Shaping a nanobody against nucleoside 2-deoxyribosyltransferase

A loop phenylalanine stands out at the site considered here on the target, a bacterial nucleoside 2-deoxyribosyltransferase. The binder is a 121-residue nanobody. All structures are predicted, and every change in binding is computed from them rather than measured.

Target sequence: MSVVNETGTKKLFLAGPFKSLVDAKTGCMQENEQRKLVQLISFFEARNYDVHNAHKREGWGKDFMTPDQCTAIDFEEIRACDQFVAFPGCPASPGTHIEIGWASAFGKPIVLLLEEGKEYAFLIRGLGQVANVTYIYYREEQDYLSELERMFAIP

Starting nanobody: QVQLVESGGRLVQTGGSLRLSCAASGDISRMTATGWFRQAPGKEREFVAAIDLKGGGTYYADSVAGRFTISRDNAKNTVALQMNSLKPEDTAIYYCAAGVRESHSRYKSYWGQGTQVTVSS

Predicted structure:
């Protein structure tokens, strides 16, 4: 019996495209992308997940971290997670794609949230051949929320 | 919890050099990085340079790479920015920043008051 566990709290890594203070090349913050991530964080927290999201960690672009810190922390949090969930991004988020690759190599259960009718990289589209991937296609936020409700019951 | 005080900003000519300094005090044991950001009139604050306090790695914005050098003194309470080959585009208020780990899932930044650098032609 594990007495030190937070009563069965599972770890979830939530990834998606976002702007950071240190990487000026990532472009401007997309308000719609932040809102989607905030919504999913709340969704999984209500289901007793300990959610790690790099963009919340960095104050949604207001707090600064170095590339070494981000890389090391994200690698370890993905290695330790029980569930990985990501928007790969359209246009593609290079950082999120690296994180998907790590989750895949670690054998994590992966949920990919893909916009219907949009193009994604070959390796995203084919990832299910070599990894434990569930693809959720959506036009509106309710589309993936409905699928996630079926997959992740409220405790 | 962390206080940062910048110094060294002044008026310099194009092509000149300037050294900024930042002294950190307070609860500095939780600091994980220090750096410099700048804000020109009418623009958003932008990254200039940073040092990772654990590994010592340094990072620079493309616009300053090769011209600016970030360093720490041996006491680890002061970070400096040596600015060479200054251009009018470098004119800005320069802010010292510190990254502090509050938890594994939350990092928070602390900022100094800023120091004005003006590069004239």
């Amino acid at each position: 019996m594990s007495v030190v566990n937070e009563t069965g709290t599972k770890k979830l890594f939530l990834a998606g495209p976002f702007k950071s203070l240190v990487d000026a090349k990532t472009g401007c913050m997309q308000e719609n992308e932040q809102r989607k991530l905030v919504q999913l964080i709340s969704f999984f927290e209500a289901r007793n997940y300990d959610v790690h999201n790099a963009h919340k960690r960095e104050g949604w672009g207001k707090d600064f971290m170095t590339p070494d810190q981000c890389t090391a922390i994200d690698f370890e949090e993905i290695r330790a997670c029980d569930q990985f969930v990501a928007f790969p991004g359209c246009p593609a988020s290079p950082g999120t794609h690296i994180e998907i690759g790590w989750a895949s190599a670690f054998g994590k259960p992966i949920v990919l949230l893909l916009e219907e009718g949009k193009e994604y990289a070959f390796l995203i589209r084919g990832l299910g051949q070599v990894a434990n991937v569930t693809y959720i296609y959506y036009r509106e936020e309710q589309d993936y929320l409905s699928e996630l409700e079926r997959m992740f019951a409220i405790p | 919890q962390v206080q940062l005080v910048e110094s060294g900003g002044r008026l310099v000519q194009t092509g000149g050099s300037l050294r900024l300094s930042c002294a950190a005090s307070g609860d500095i044991s939780r600091m994980t990085a220090t750096g410099w950001f700048r804000q020109a009139p009418g623009k958003e604050r932008e990254f200039v340079a940073a040092i990772d306090l654990k590994g010592g790695g340094t990072y620079y914005a493309d616009s300053v790479a090769g011209r600016f050098t970030i360093s720490r003194d041996n006491a680890k309470n002061t970070v400096a920015l040596q600015m060479n080959s200054l251009k009018p585009e470098d004119t800005a208020i320069y802010y010292c920043a510190a990254g502090v780990r509050e938890s594994h899932s939350r990092y928070k930044s602390y900022w100094g008051q800023g120091t004005q650098v003006t590069v004239s032609s």

Numbering is sequential along each chain and follows no antibody scheme. The phenylalanine, target Phe64, lies against binder Ala33 in CDR1, Phe37 in the framework and Ala97 in CDR3. CDR2 faces target Thr66, Pro67 and Asp68, while CDR3 also reaches target Arg57 and Asp63. All mutations are in the binder, and each mutant is made from and compared with the baseline, the best design so far.

Adding Gly99→Asn and Ser105→Thr to CDR3 should make binding tighter. Where glycine only grazes target Phe64, asparagine rests against it and hydrogen-bonds to its backbone. The threonine settles against target His52, and binder His104 gains hydrogen bonds to target Asp50 and His52, although binder Thr32 loses its backbone bond to target Gln69. Either mutation may be responsible, and both enter the baseline.

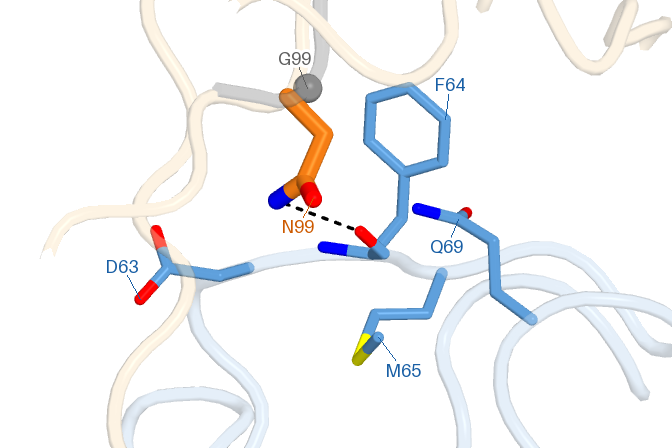
Gly99→Asn, with the old residue gray, the new side chain orange and target Asp63, Phe64, Met65 and Gln69 blue. Throughout, dashed lines are the polar contacts of just the one model drawn; a bond that most other predictions lack is treated as absent in the text.

The Ser109→Ala mutant is predicted to bind less tightly than the baseline. Alanine keeps this CDR3 position against target Asp63 and Phe64, but has no hydroxyl to bond with the Phe64 backbone. That loss probably explains the result, along with lapsed contacts from binder Ala33 to target Phe64 and binder His104 to target His52. Serine stays.

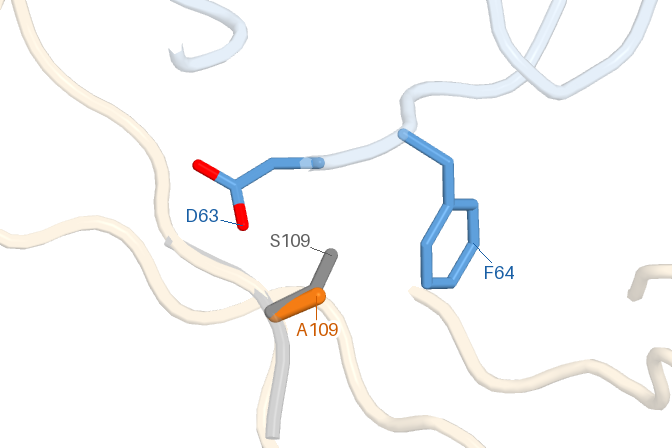
Ser109→Ala beside target Asp63 and Phe64.

Together, Asp52→Gly, Ala97→Arg and Arg106→His are expected to destabilize the complex greatly. No reliable pose emerges, so only the old contacts offer clues. Histidine is probably too short and too rarely charged to keep the salt bridge from binder Arg106 to target Asp63, and arginine at binder position 97 may crowd target Phe64.

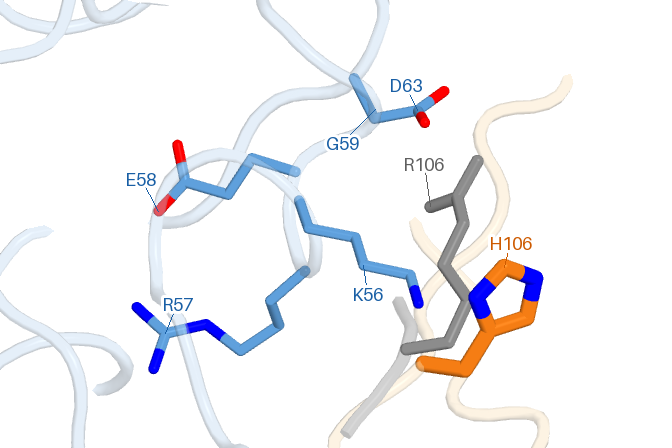
Arg106→His laid onto the baseline pose, near target Arg57 and Asp63.

Introducing Arg106→Asn and Ser109→Thr should make binding much weaker. Arginine pairs with target Asp63, lies along target Arg57 and bonds to its backbone, whereas asparagine finds no lasting partner. Binder Tyr107 also loses its backbone bond to target Arg57. Because threonine preserves the serine's contacts, the missing arginine is the likelier cause.

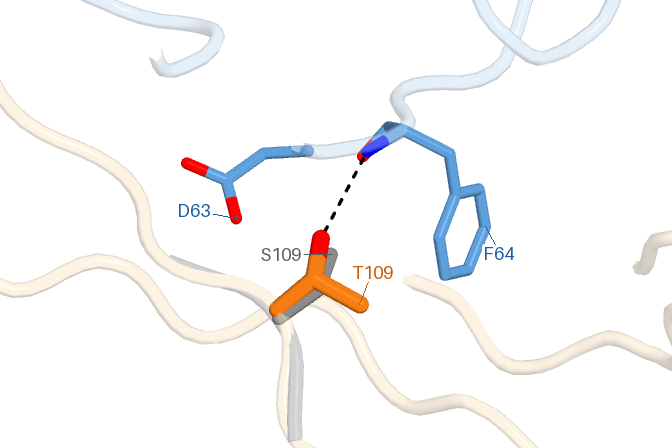
Ser109→Thr beside target Asp63 and Phe64.

With Ala50→Pro and Tyr107→Trp, the modelled complex holds far less tightly than the baseline, and its geometry is uncertain. The CDR3 tyrosine fits against target Arg57, Met65 and Ile73, where tryptophan may be too large. The alanine only skims the target, but proline could distort the start of CDR2.

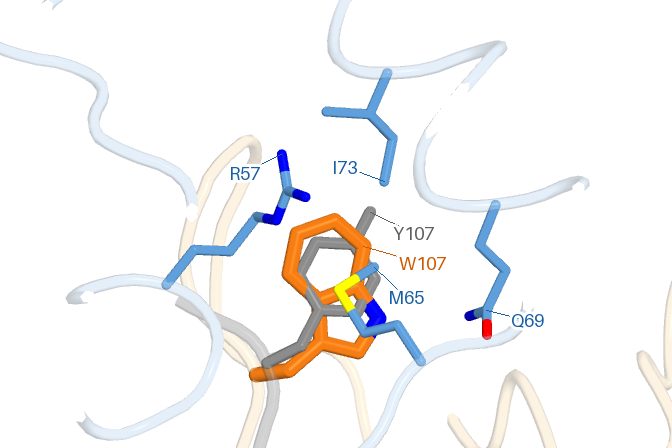
Tyr107→Trp laid onto the baseline pose, among target Arg57, Met65, Gln69 and Ile73.

The combination of His104→Ser, Thr105→Ser and Ser109→Thr leaves predicted stability about unchanged, and the baseline stands. The new serines give up the bonds and packing at target Asp50 and His52, suggesting that this patch contributes little. Threonine keeps the bond to the target Phe64 backbone, consistent with a hydroxyl being what matters at binder position 109.

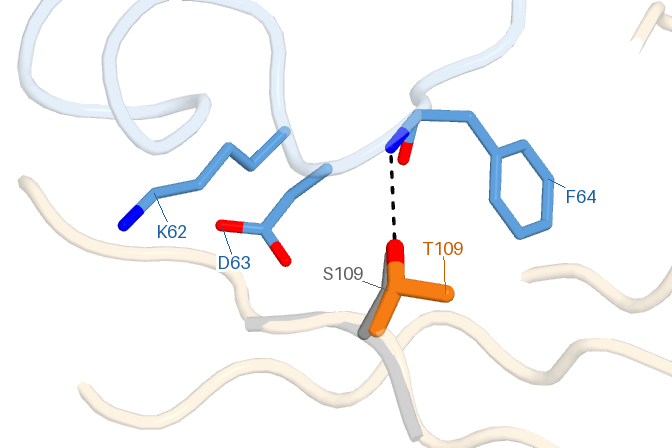
Ser109→Thr with target Lys62, Asp63 and Phe64.

Adding Thr32→Arg, Ala33→Arg and Asp52→Leu should weaken binding sharply. The mutant cannot be placed with confidence. In the baseline, the CDR1 threonine bonds to target Gln69 and the alanine touches target Phe64, and long, charged replacements plausibly fit neither space. The effect of leucine near target Asp68 cannot be separated out.

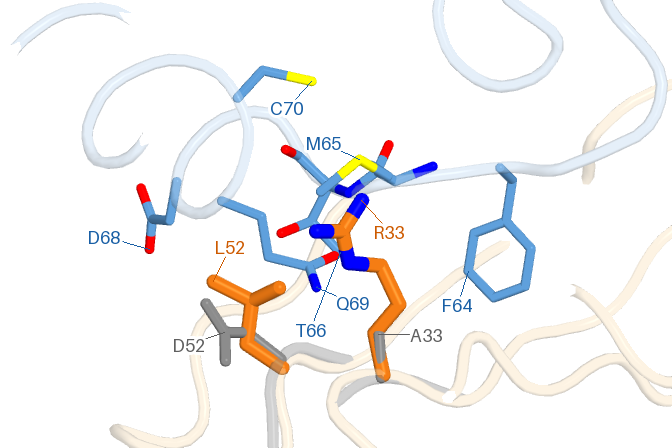
Ala33→Arg and Asp52→Leu laid onto the baseline pose, near target Phe64, Thr66, Asp68 and Gln69.

The mutant carrying Ala33→Ser and Tyr59→Val is predicted to bind far less tightly than the baseline, with no dependable pose. The CDR2 tyrosine spans target Thr66, Pro67 and Asp68 and hydrogen-bonds to the aspartate, a role for which valine lacks both reach and a hydroxyl. Serine may also be a poorer neighbour for the nonpolar ring of target Phe64.

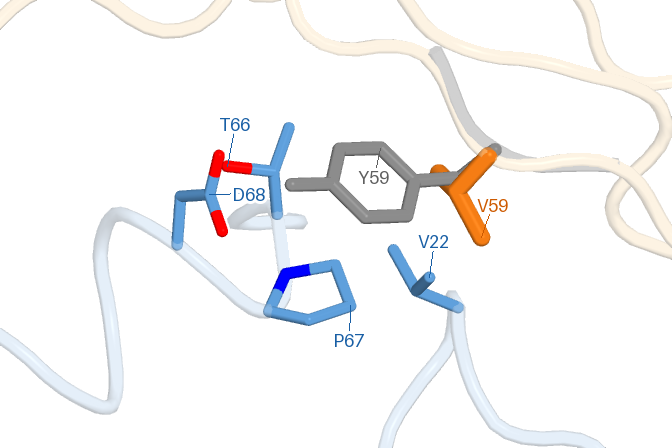
Tyr59→Val laid onto the baseline pose, near target Val22, Thr66, Pro67 and Asp68.

The computed outcome of Thr34→Pro with Ala97→Leu is a strongly destabilized complex. Its arrangement is unresolved, but leucine may overfill the space where alanine meets target Phe64. The threonine hardly reaches that residue, so any harm from proline more likely comes through the binder's own backbone.

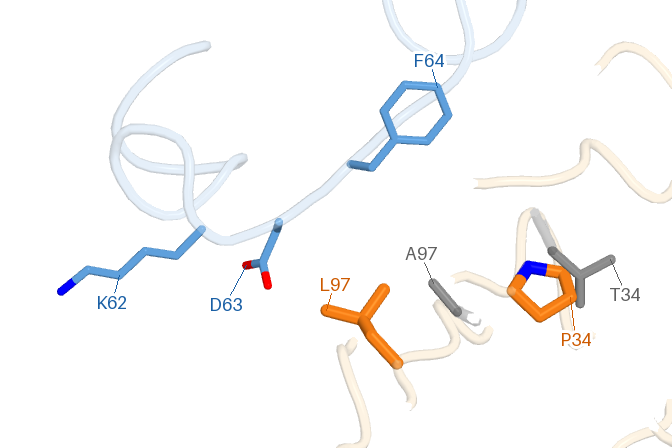
Ala97→Leu and Thr34→Pro with target Lys62, Asp63 and Phe64.

Putting Ala33→Tyr and Ile51→His into the binder should make binding far weaker. No convincing pose is found. Tyrosine may collide with target Phe64 where alanine fits, while histidine replaces a CDR2 isoleucine that only brushes target Thr66 and may chiefly support the nanobody's fold.

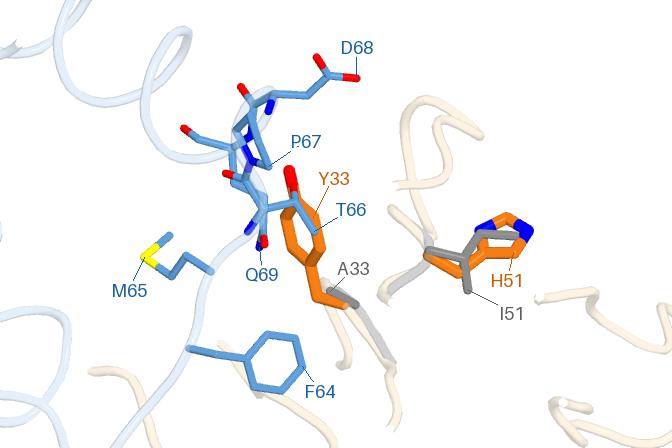
Ala33→Tyr and Ile51→His laid onto the baseline pose, along target Phe64 to Gln69.

With Arg106→Lys and Ser109→Thr, the nanobody is expected to bind less tightly than the baseline. Lysine keeps the positive charge yet loses the salt bridge to target Asp63 and scarcely meets target Arg57. Binder His104 also loses its hydrogen bonds. Threonine again preserves the serine's contacts, so the site appears to need arginine's broad, hydrogen-bonding guanidinium group.

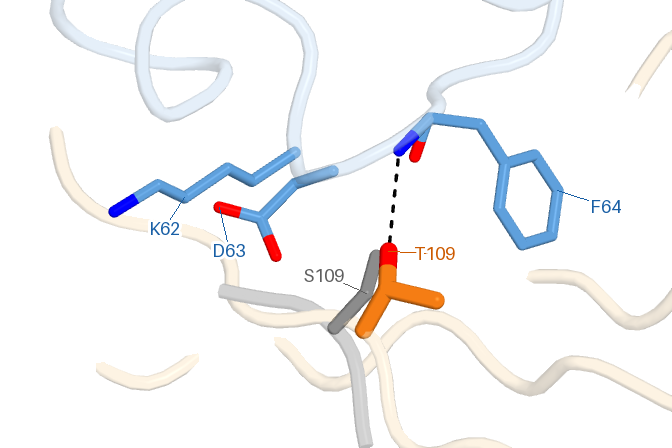
Ser109→Thr near target Lys62, Asp63 and Phe64.

In combination, Thr34→Lys, Arg106→Tyr and Ser109→Val are predicted to destabilize the complex severely, leaving no trustworthy structure. Tyrosine cannot form the salt bridge to target Asp63, valine lacks the hydroxyl that bonds to target Phe64, and lysine adds a long, charged chain near that ring. Any of these could contribute.

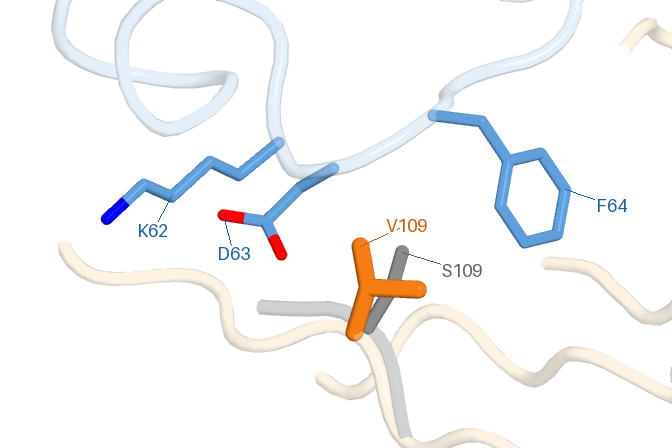
Ser109→Val laid onto the baseline pose, beside target Lys62, Asp63 and Phe64.

Adding Asp52→Asn to the binder should make binding tighter. The CDR2 aspartate sits close to target Asp68, setting like charges together. Asparagine is similar in size but neutral, and it both touches and hydrogen-bonds to that residue. The gain belongs to this mutation alone, probably because a donor replaces a repelling charge, and it joins the baseline.

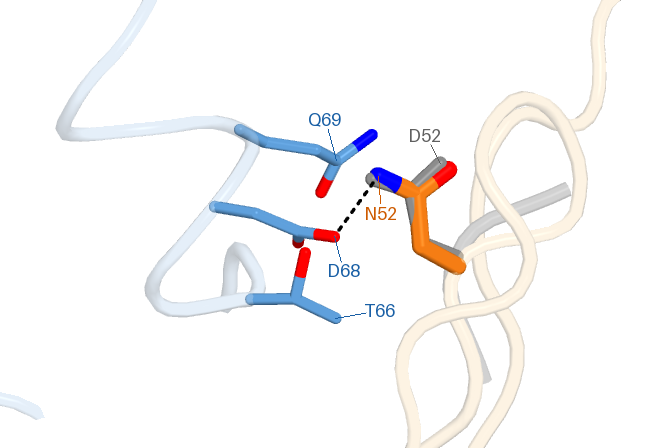
Asp52→Asn with target Thr66, Asp68 and Gln69.

The mutant with Tyr59→Phe, His104→Tyr and Ser109→Phe is computed to bind far less tightly than the new baseline, and its placement is unclear. The phenylalanines remove hydroxyls directed at target Asp68 and the target Phe64 backbone, and the ring replacing serine may not fit. The histidine makes only glancing contact in this baseline, so its part is hard to judge.

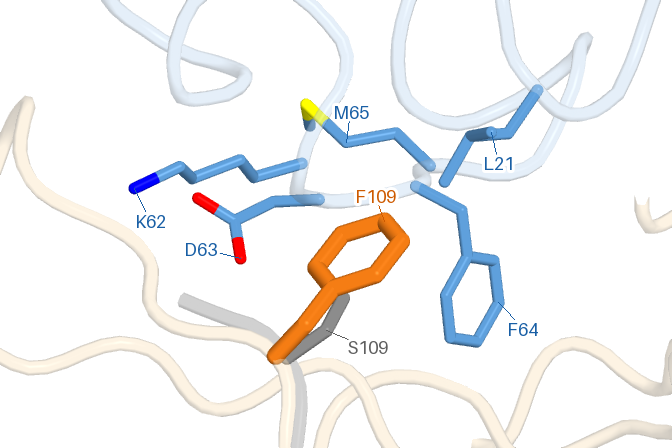
Ser109→Phe laid onto the baseline pose, near target Leu21, Asp63 and Phe64.

The predicted outcome of Ile28→Thr, Gly55→Thr and Gly57→Ser is a more stable complex. The CDR2 glycines offer the target little or nothing, whereas both replacements hydrogen-bond to target Asp68, whose carboxylate suits hydroxyl donors. Binder position 28 in CDR1 makes no persistent contact before or after. The CDR2 changes are thus the likelier cause, though none is isolated, and all three are carried forward.

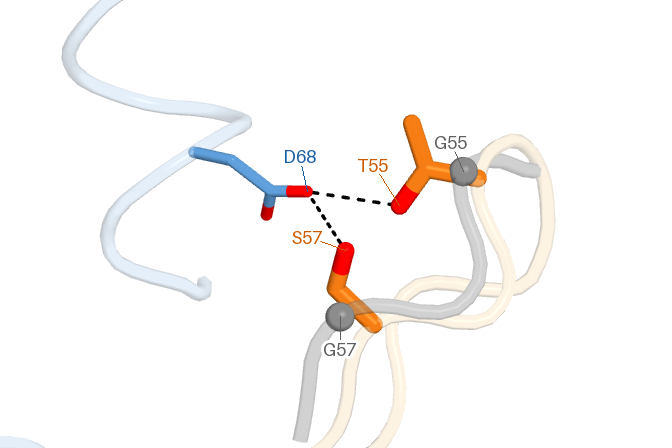
Gly55→Thr and Gly57→Ser around target Asp68.

Introducing His104→Ser alone should make little difference to binding. The hydrogen bonds to target Asp50 and His52 disappear, leaving only a light touch on the latter. Such bonds may be worth little more than those the same groups could make with water. The baseline keeps its histidine.

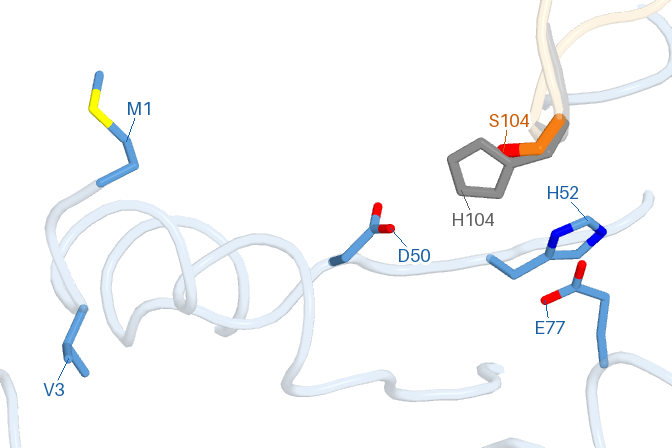
His104→Ser near target Asp50, His52 and Glu77.

With Tyr59→Val, His104→Tyr and Thr105→Leu, the modelled complex holds far less tightly than the baseline and has no well-defined pose. Valine again removes the tyrosine that covers target Thr66 to Asp68, a plausible cause. Binder positions 104 and 105 tolerate serine, but larger residues could still crowd target His52.

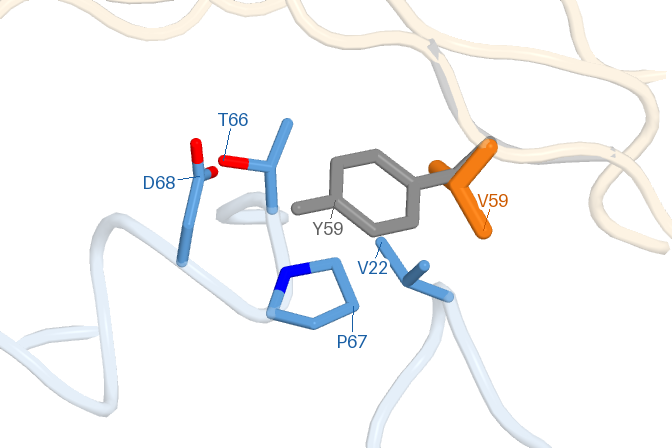
Tyr59→Val laid onto the baseline pose, facing target Val22, Thr66, Pro67 and Asp68.

Together, Asn52→Arg, Tyr59→Phe and Arg106→Asp are expected to destabilize the complex greatly. Without a credible pose, the reasons must be inferred. The CDR2 mutations replace side chains that bond to target Asp68, and the new aspartate would face target Asp63 with a like charge where arginine forms a salt bridge.

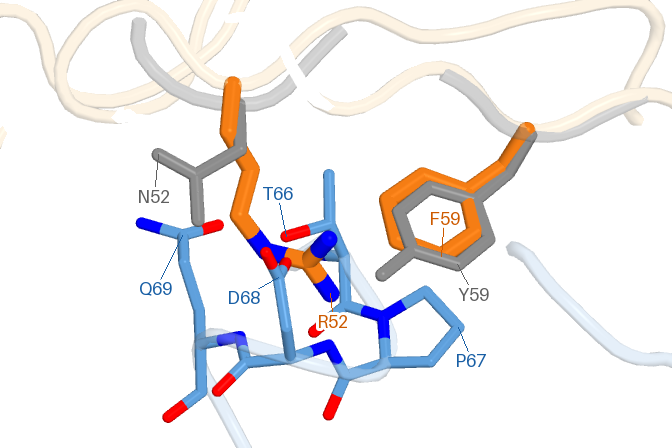
Tyr59→Phe and Asn52→Arg laid onto the baseline pose, along target Thr66 to Gln69.

The best design overall carries Ile28→Thr, Asp52→Asn, Gly55→Thr, Gly57→Ser, Gly99→Asn and Ser105→Thr. It is predicted to bind far more tightly than the starting nanobody, with moderate confidence in the modelled interface.

Final nanobody: QVQLVESGGRLVQTGGSLRLSCAASGDTSRMTATGWFRQAPGKEREFVAAINLKTGSTYYADSVAGRFTISRDNAKNTVALQMNSLKPEDTAIYYCAANVRESHTRYKSYWGQGTQVTVSS

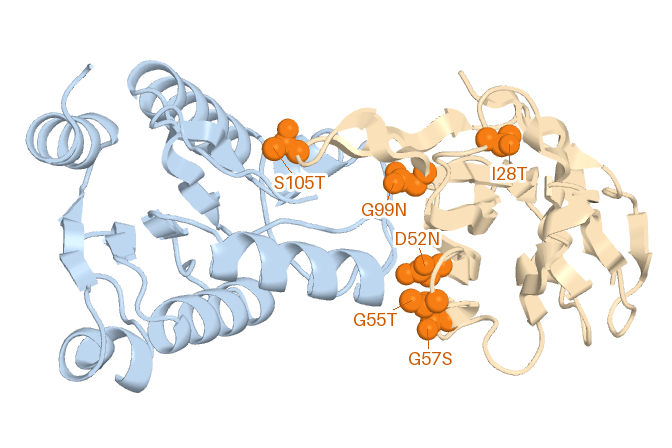
The final complex, with the target pale blue, the binder pale orange and side chains that differ from the start as orange spheres.

The predictions favor a binder that encloses target Phe64 without crowding it. In the binder, this means small side chains at 33 and 97 alongside Phe37, a small hydroxyl-bearing residue at 109 and probably asparagine at 99 to bond with the target backbone. Around target Asp68 they favor neutral donors, most clearly binder Asn52, together with Thr55, Ser57 and Tyr59. Binder Arg106 appears necessary opposite target Arg57 and Asp63, while binder Tyr107 covers target Met65 and Ile73. The framework also meets target Leu21, Val22 and Lys25, though no mutant tests those contacts directly, and binder position 104 accepts histidine or serine.

The predictions argue against a negative charge beside target Asp68 and against losing the hydroxyl at binder position 109. Less firmly, because these changes appear only in combinations, they also disfavor replacing binder Arg106 or Tyr59, adding bulk around target Phe64 or at binder position 107, and placing proline at binder position 34 or 50.